# Side-chain swaps in a minibinder against a DUF2004 domain-containing protein

The target was a DUF2004 domain-containing protein from Bacteroidota.

Target sequence: MHAKIRIIKKELAEDNLSVLFDIGIIEKTMPAEFSLEEPGLSIENYNALLQKGEETLEILYYKNEIERIKEEISIEITESAYEGDFRTEEYANLVKDLFVSGFHFFEEDIIIVFMAPEIFSNNTINVQLDYLLEIQDLSIEWWS

Starting binder: MRRSWRREAEREVREAGDRGRIEVGDVEVLWNERSIYVFFKSKSLDPEAKKLLRLAIRLLISLRRR

Predicted structure:
Amino acid sequence: MHAKIRIIKKELAEDNLSVLFDIGIIEKTMPAEFSLEEPGLSIENYNALLQKGEETLEILYYKNEIERIKEEISIEITESAYEGDFRTEEYANLVKDLFVSGFHFFEEDIIIVFMAPEIFSNNTINVQLDYLLEIQDLSIEWWS
Amino acid sequence: MRRSWRREAEREVREAGDRGRIEVGDVEVLWNERSIYVFFKSKSLDPEAKKLLRLAIRLLISLRRR
């Protein structure tokens, strides 16, 4: 049997390691970037961070933490944009529109990169978590 | 934490031709000719920062309508 989270491909770049994961439960591949404080000279320099990343992905998808995170950021964004107005529909629309496009793993932080193209056109919504999976910071990026 | 997404994003905006920046509390908005970046902490309670965040997010939503 295949592992729940499998590495399909690794590519060492100048500043990071690019990895393509297979995430069995969603039947999809997912790109991820791994960054050390000092860029690694070989793939082996990333082994410890890769292990943390695999363990994190297992929790996110096999313990359903990804859905909690989607709901939490939808609340944060909707309440920030529309506080004082009744906006149940906007919340529901954002939850429906959000999808994960990729991950960045740093030594102390995880970034989940979401997109929500129906609500925000050319955008990413980046969610910074610690390795206890608690949300710390968010950003919304838009390009013309 | 030297290498973080926020520091790398801020560098990208600056390198692409820094046009402006507004910061109130834990909310920061950066922009250049081609992009807008809105940074904020989860569960901010600062009223003035919330005003900036609200305006910034509504701006981004409005840009979809073009």

Every structure and binding effect described here was computed, and none was measured.

## R3T+A9V

Engineered into the starting design, the first baseline, R3T+A9V was predicted to loosen binding greatly. Binder Arg3 had hydrogen-bonded to the backbone of target Asp15 and Leu36 and rested against Glu37 and Phe106, while binder Ala9 grazed target Glu141. The candidate could not be docked reliably. Threonine may have lacked arginine's reach, or valine may have crowded its surroundings.

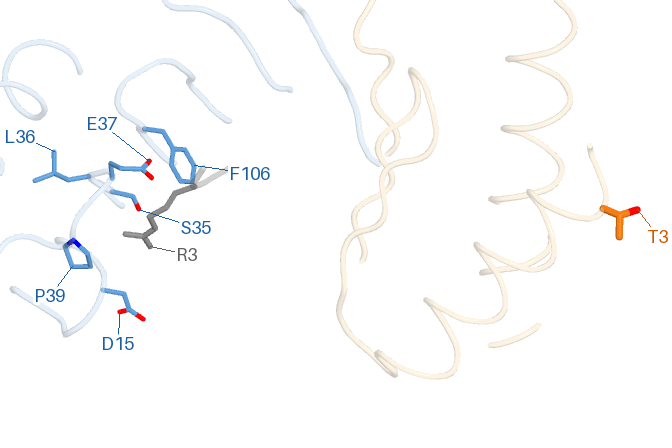
R3T, overlaid on the earlier pose near target Asp15, Leu36, Glu37 and Phe106, with the old side chain gray, the new one orange and target residues blue. Throughout, dashed lines are the polar contacts of just the one model drawn; some don't hold up in repeat predictions, and the text doesn't count them.

## M1S+S35M+I61L

Incorporating M1S+S35M+I61L boosted predicted affinity, and this candidate became the baseline. On the binder's third strand, Met35 lay against target Trp143, which serine had only brushed. Binder Leu61 kept isoleucine's contact with target Phe120, and binder Ser1 skimmed target Glu37. Methionine's added nonpolar surface plausibly helped, though no swap was tested alone.

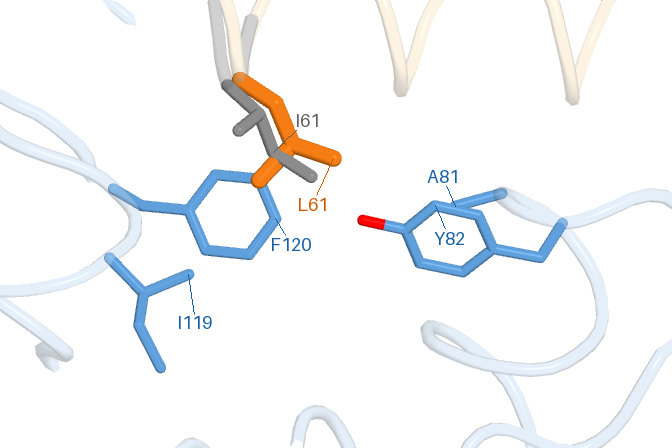
I61L beside target Ala81, Tyr82, Ile119 and Phe120.

## R2A+L60R

Of the baseline and R2A+L60R, the better predicted binder was the baseline, by far. Leu60, on the binder's second helix, had nestled among target Phe120, Ile140 and Trp142, whereas binder Arg2 made only glancing contacts. No dependable pose emerged, probably because a charge suited that hydrophobic patch poorly.

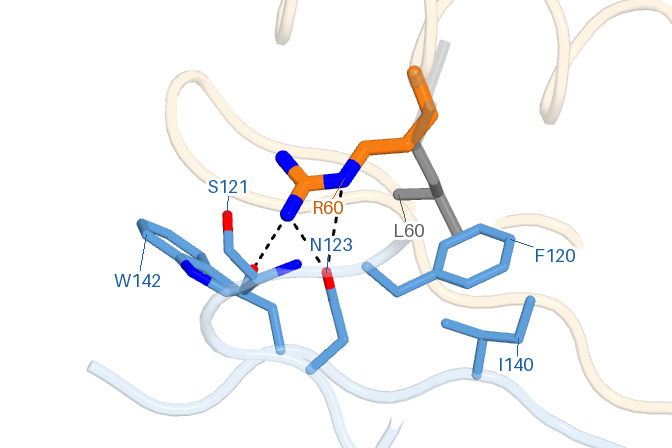
L60R beside target Phe120, Ile140 and Trp142.

## E33R+M35R

Introduced into the binder, E33R+M35R left predicted affinity about level, and the baseline stayed. Binder Arg35 kept the contact with target Trp143 and added a salt bridge to Glu141, while binder position 33 still only grazed target Ser144. Arginine's long stem apparently could stand in for methionine, but the new charge pair brought no net gain.

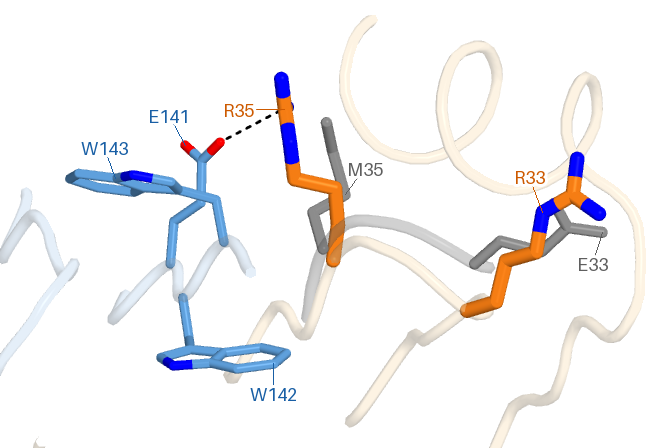
M35R and E33R, shown with target Glu141, Trp142 and Trp143.

## L60K+R65V

Following L60K+R65V, the binder was predicted to bind far more weakly, and its placement became uncertain. Binder Arg65 had reached target Ser121 through a backbone hydrogen bond, which valine could in principle also make. The likelier problem was lysine, another charge replacing binder Leu60 among the target's hydrophobic side chains.

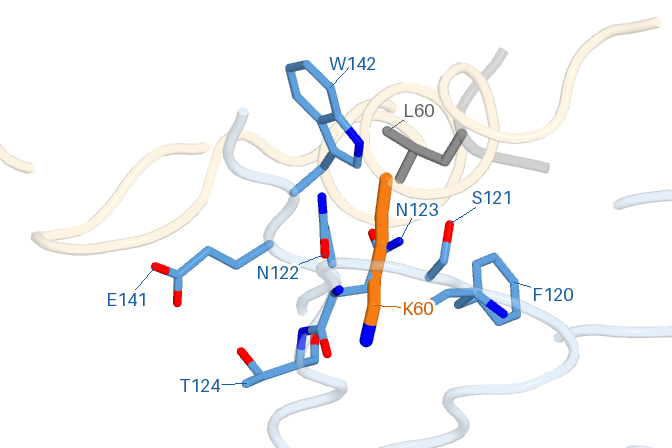
L60K, overlaid on the earlier pose near target Phe120 and Trp142.

## M35I+L53E+L63F

M35I+L53E+L63F sharply loosened predicted binding. Binder Met35, Leu53 and Leu63 had leaned on target Trp143, Ser80 and Trp142, respectively, and the candidate found no convincing pose. Branching, charge and aromatic bulk arrived together, so any of them could have spoiled the fit.

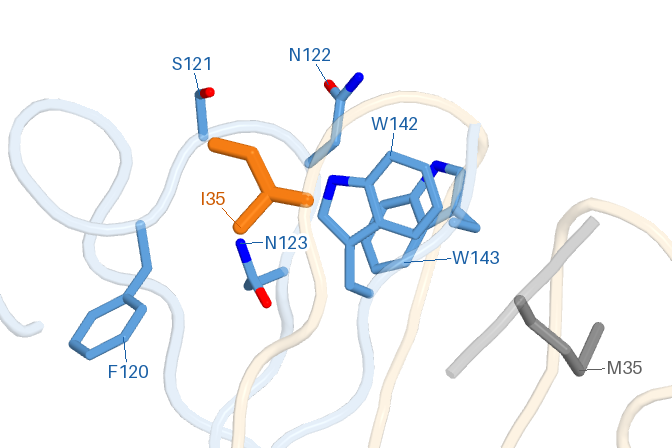
M35I, overlaid on the earlier pose near target Trp142 and Trp143.

## R34E+K41F

Incorporating R34E+K41F reduced predicted affinity. Binder Phe41 traded lysine's salt bridge with target Asp137 for packing against Glu76 and the stretch from Ile135 to Leu138. Binder Glu34 retained only part of the hydrogen bonding to target Ser144, and binder Ser42 and Lys43 lost backbone hydrogen bonds to target Gln136 and Glu76. The ring's broader contact apparently did not offset the other changes.

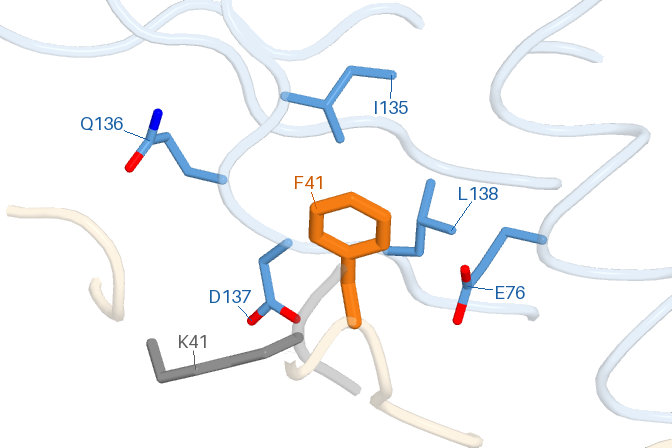
K41F beside target Glu76, Ile135, Gln136, Asp137 and Leu138.

## E33R+L63Q

Between the baseline and E33R+L63Q, the prediction strongly favored the baseline. Binder Gln63 still touched target Trp142, but binder Arg33 had no lasting partner, and the links from binder Lys41 and Arg65 to target Asp137 and Ser121 disappeared. Since E33R had been tolerated earlier, suspicion fell on glutamine, whose polar amide is a poor substitute for leucine against an aromatic ring.

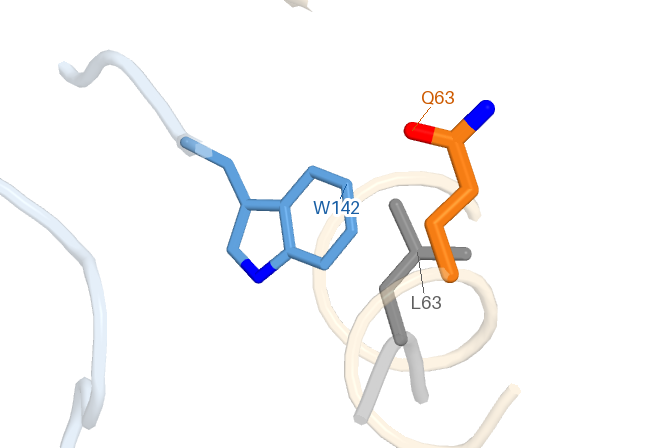
L63Q beside target Trp142, with the old binder overlaid on the new pose.

## S4R+E8R

Introduced into the binder's first helix, S4R+E8R improved predicted affinity and became the baseline. Where serine had only brushed target Phe106, binder Arg4 lay against it and hydrogen-bonded to the backbone of target Leu36. Binder Arg8 formed a salt bridge with target Glu141, where glutamate had made no stable contact. Long, positive side chains seemed to suit this acidic surface, although their separate contributions were unknown.

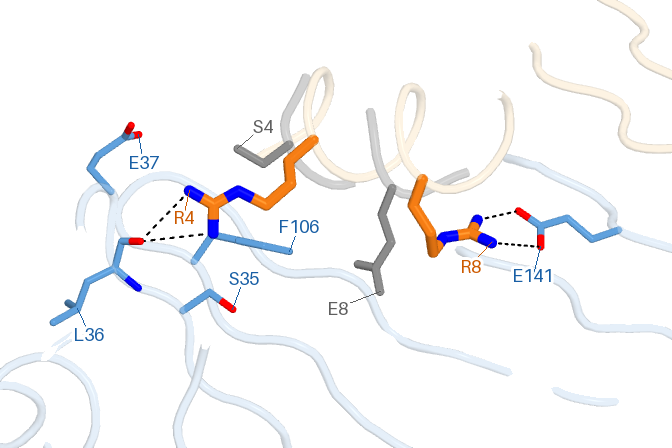
S4R and E8R, shown with target Leu36, Phe106 and Glu141.

## E15K+R65E

Following E15K+R65E, the binder was predicted to bind about as strongly as before, and the baseline was retained. Neither position held a lasting target contact before or after, which probably explained why both charges could be reversed. Binder Glu12 no longer sat close to the like-charged target Glu141, without evident benefit.

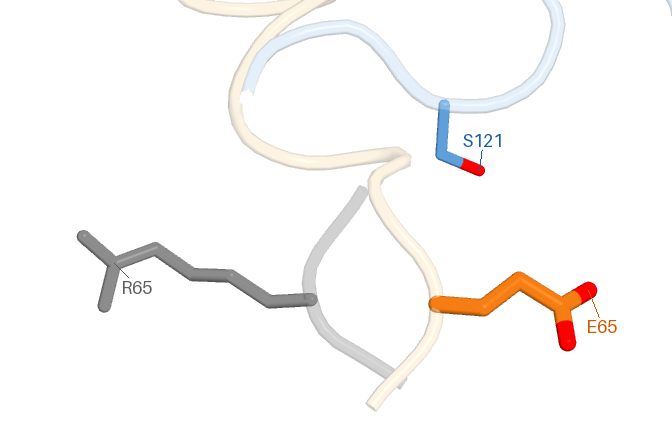
R65E near target Ser121, with the old binder overlaid on the new pose.

## M35R+L53A

Engineered into the baseline, M35R+L53A loosened predicted binding. Binder Arg35 again engaged target Glu141 and Trp143, but binder Ala53 lost leucine's contact with target Ser80. Binder Ser42 also let go of target Ile135 and Gln136. With M35R previously tolerated, the shortened side chain at 53 was the likelier cause.

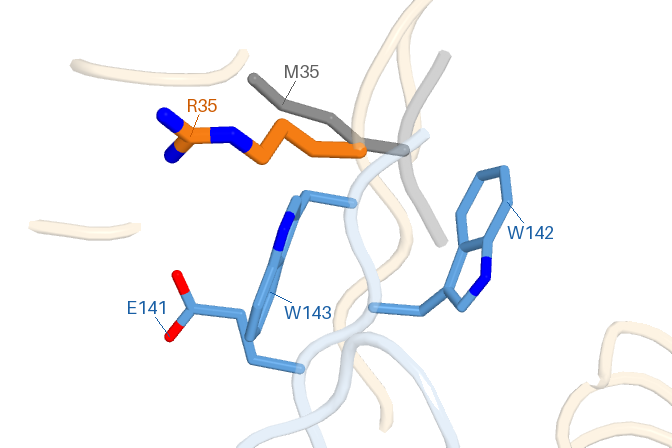
M35R beside target Glu141, Trp142 and Trp143.

## S1A+L60V

Incorporating S1A+L60V greatly reduced predicted affinity. Binder Ala1 gained contacts with target Phe106, Asp109 and Ile111. Binder Val60 still met target Phe120 and Trp142 but no longer reached Ile140. This suggested that hydrophobicity alone was insufficient at 60, and that leucine's length mattered too.

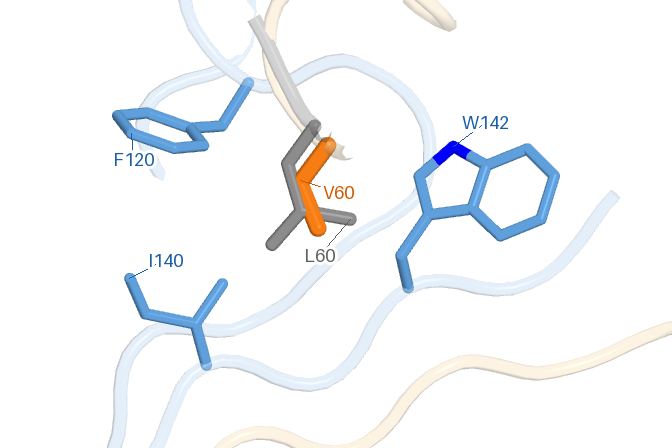
L60V beside target Phe120, Ile140 and Trp142.

## Y37N+S42W+L53S

Set against Y37N+S42W+L53S, the baseline was much the better predicted binder. Binder Trp42 spread onto target Glu72, Ile73 and Leu138 but gave up serine's hydrogen bond to Glu76. Binder Asn37 added a hydrogen bond to the backbone of target Trp142, while binder Ser53 lost touch with target Ser80. Binder Arg34 and Ile36 also lost their backbone pairing with target Ser144 and Trp142, so a fraying strand may have contributed.

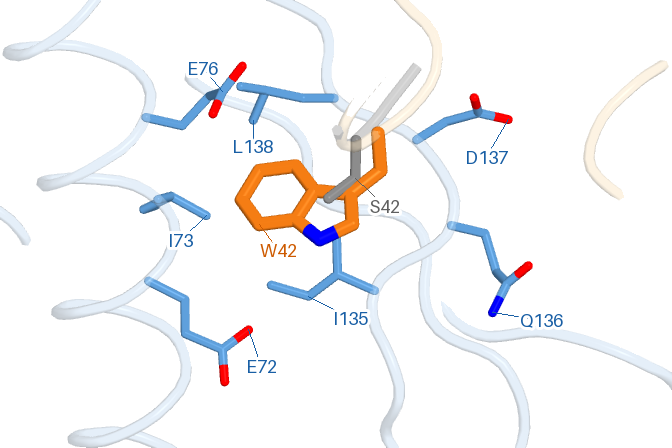
S42W beside target Glu72, Ile73, Glu76, Ile135, Gln136 and Leu138.

## M35R+K41V+L55E

With M35R+K41V+L55E introduced, predicted affinity was essentially conserved, and the baseline stood. Binder Arg35 rested on target Trp143, and binder Val41 on target Asp137, which lysine had only grazed in this baseline. Binder position 55 remained out of contact. Hydrogen bonds shifted around the binder's N-terminus and binder Arg2 lost its salt bridge to target Asp137, suggesting that these peripheral links were interchangeable.

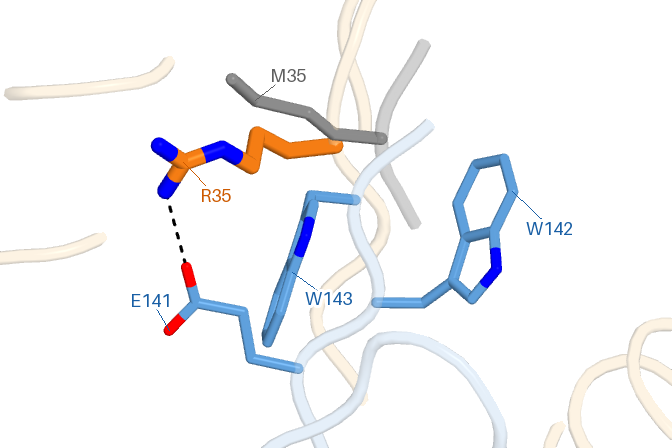
M35R near target Glu141, Trp142 and Trp143.

## F40R+S42K

After F40R+S42K, the binder was predicted to bind far more weakly. Binder Arg40 kept the backbone pairing with target Leu138 and gained a salt bridge to Glu76, but lost phenylalanine's packing against Leu138 and Ile140. Binder Lys42 merely skimmed target Gln136, abandoning serine's hydrogen bonds. A new charge pair apparently could not replace the hydrophobic cover and the snug loop.

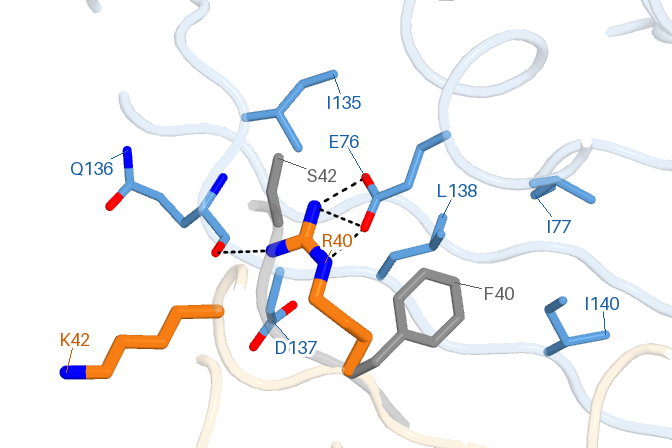
F40R and S42K, shown with target Glu76, Gln136, Leu138 and Ile140.

## R19W+M35R+K50R

R19W+M35R+K50R roughly preserved predicted binding and did not displace the baseline. Binder Trp19 stayed clear of the target, binder Arg35 lay against target Trp143, and binder Arg50 gained a salt bridge to target Glu83. Binder Ser42 lost its hold on target Ile135 and Gln136, so that loss need not by itself signal a poorer candidate.

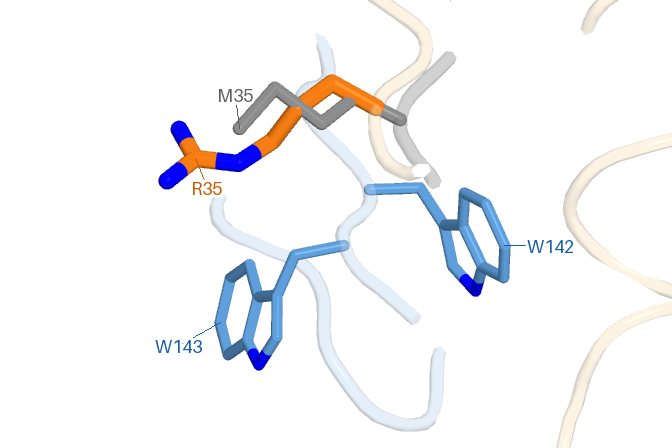
M35R beside target Trp142 and Trp143.

## R4K+K43F+L63V

Incorporating R4K+K43F+L63V cut predicted affinity steeply. Binder Lys4 kept arginine's contacts with target Leu36 and Phe106. Binder Phe43 exchanged a backbone hydrogen bond to target Glu76 for packing on Glu72, Ile73, Glu76 and Ile135, and binder Val63 still touched target Trp142. Valine may have covered that ring less well, or phenylalanine may have disturbed the loop, but the contacts did not settle it.

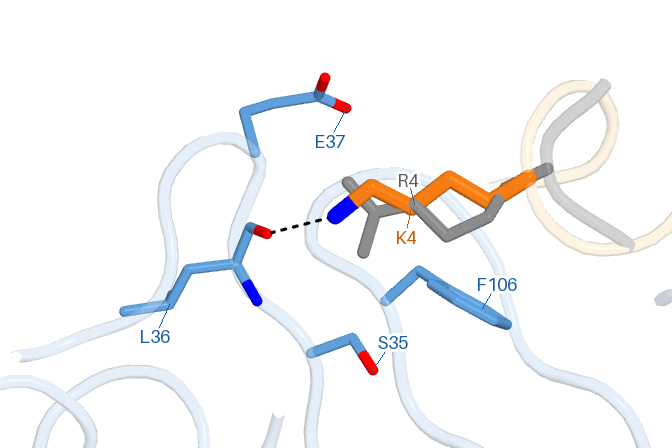
R4K beside target Ser35, Leu36, Glu37 and Phe106.

## Y37R+V38I+K43L

Of the baseline and Y37R+V38I+K43L, the baseline was predicted to bind far better. Binder Arg37 formed a salt bridge with target Glu141, which tyrosine had rested against, while binder Arg8 lost its own, as though the arginines competed. Binder Ile38 kept the backbone pairing with target Ile140, and binder Leu43 lost the hydrogen bond to target Glu76. No single change clearly explained so large a drop.

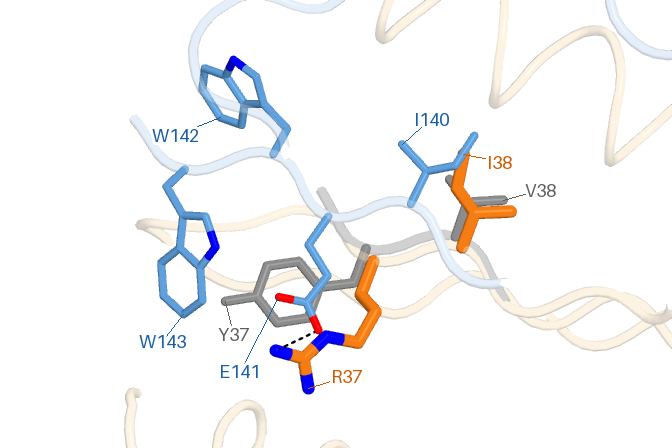
Y37R and V38I, shown with target Ile140, Glu141 and Trp142.

## A9I+V38L

Introduced into the binder, A9I+V38L severely compromised predicted affinity, leaving no trustworthy pose. Binder Ala9 had only grazed target Glu141, and binder Val38 had paired with the backbone of target Ile140. Every candidate that enlarged either position fared badly, hinting at limited room, although none isolated the effect.

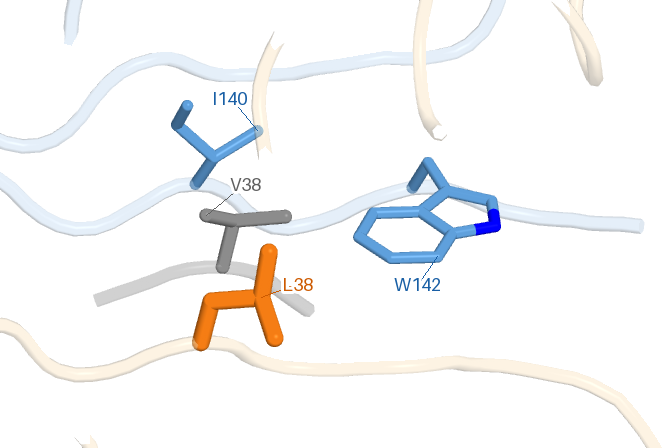
V38L beside target Ile140 and Trp142.

## What the predictions favored

The best design carried M1S+S35M+I61L and S4R+E8R. It had a confidently modelled interface and was predicted to bind far better than the starting design.

Final binder: SRRRWRRRAEREVREAGDRGRIEVGDVEVLWNERMIYVFFKSKSLDPEAKKLLRLAIRLLLSLRRR

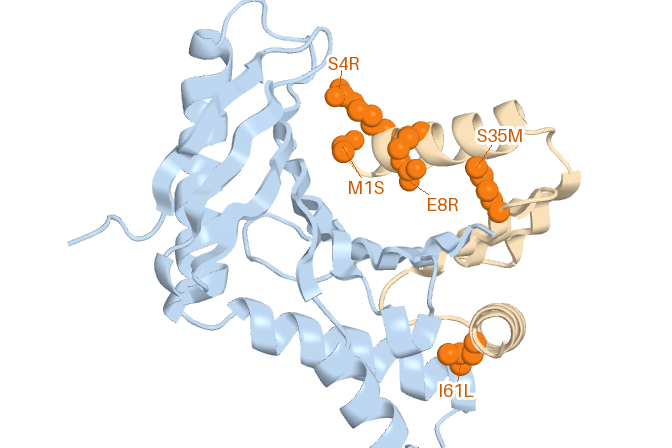
The final complex, with the target pale blue, the binder pale orange and side chains that differ from the start as orange spheres.

The predictions favored a binder strand paired with the target's edge strand, with binder Arg34, Ile36, Val38 and Phe40 bonding through their backbones to target Ser144, Trp142, Ile140 and Leu138. Beside it, the target called for well-fitted hydrophobic side chains: binder Phe40 over target Leu138 and Ile140, binder Leu60 among target Phe120, Ile140 and Trp142, and binder Leu63 and Leu53 against target Trp142 and Ser80. Binder Ile57 and Leu61 added cover on target Phe120.

On the binder's first helix, Trp5, never varied, rested on target His104, Ile111 and Val113. The arginines favored at binder positions 4 and 8 reached target Phe106 and Glu141. Binder position 35 accepted long, flexible methionine or arginine near target Trp143, while 15, 19, 55 and 65 tolerated substantial changes.

Because swaps came in groups, the cautions remain inferences. The predictions argued against charge or shortening at binder positions 53 and 60, replacing Phe40 or Leu63, enlarging Ala9, Val38 or Ser42, and placing bulky hydrophobic residues at 43. Above all, they favored keeping the hydrophobic packing and strand pairing intact over adding salt bridges at their expense.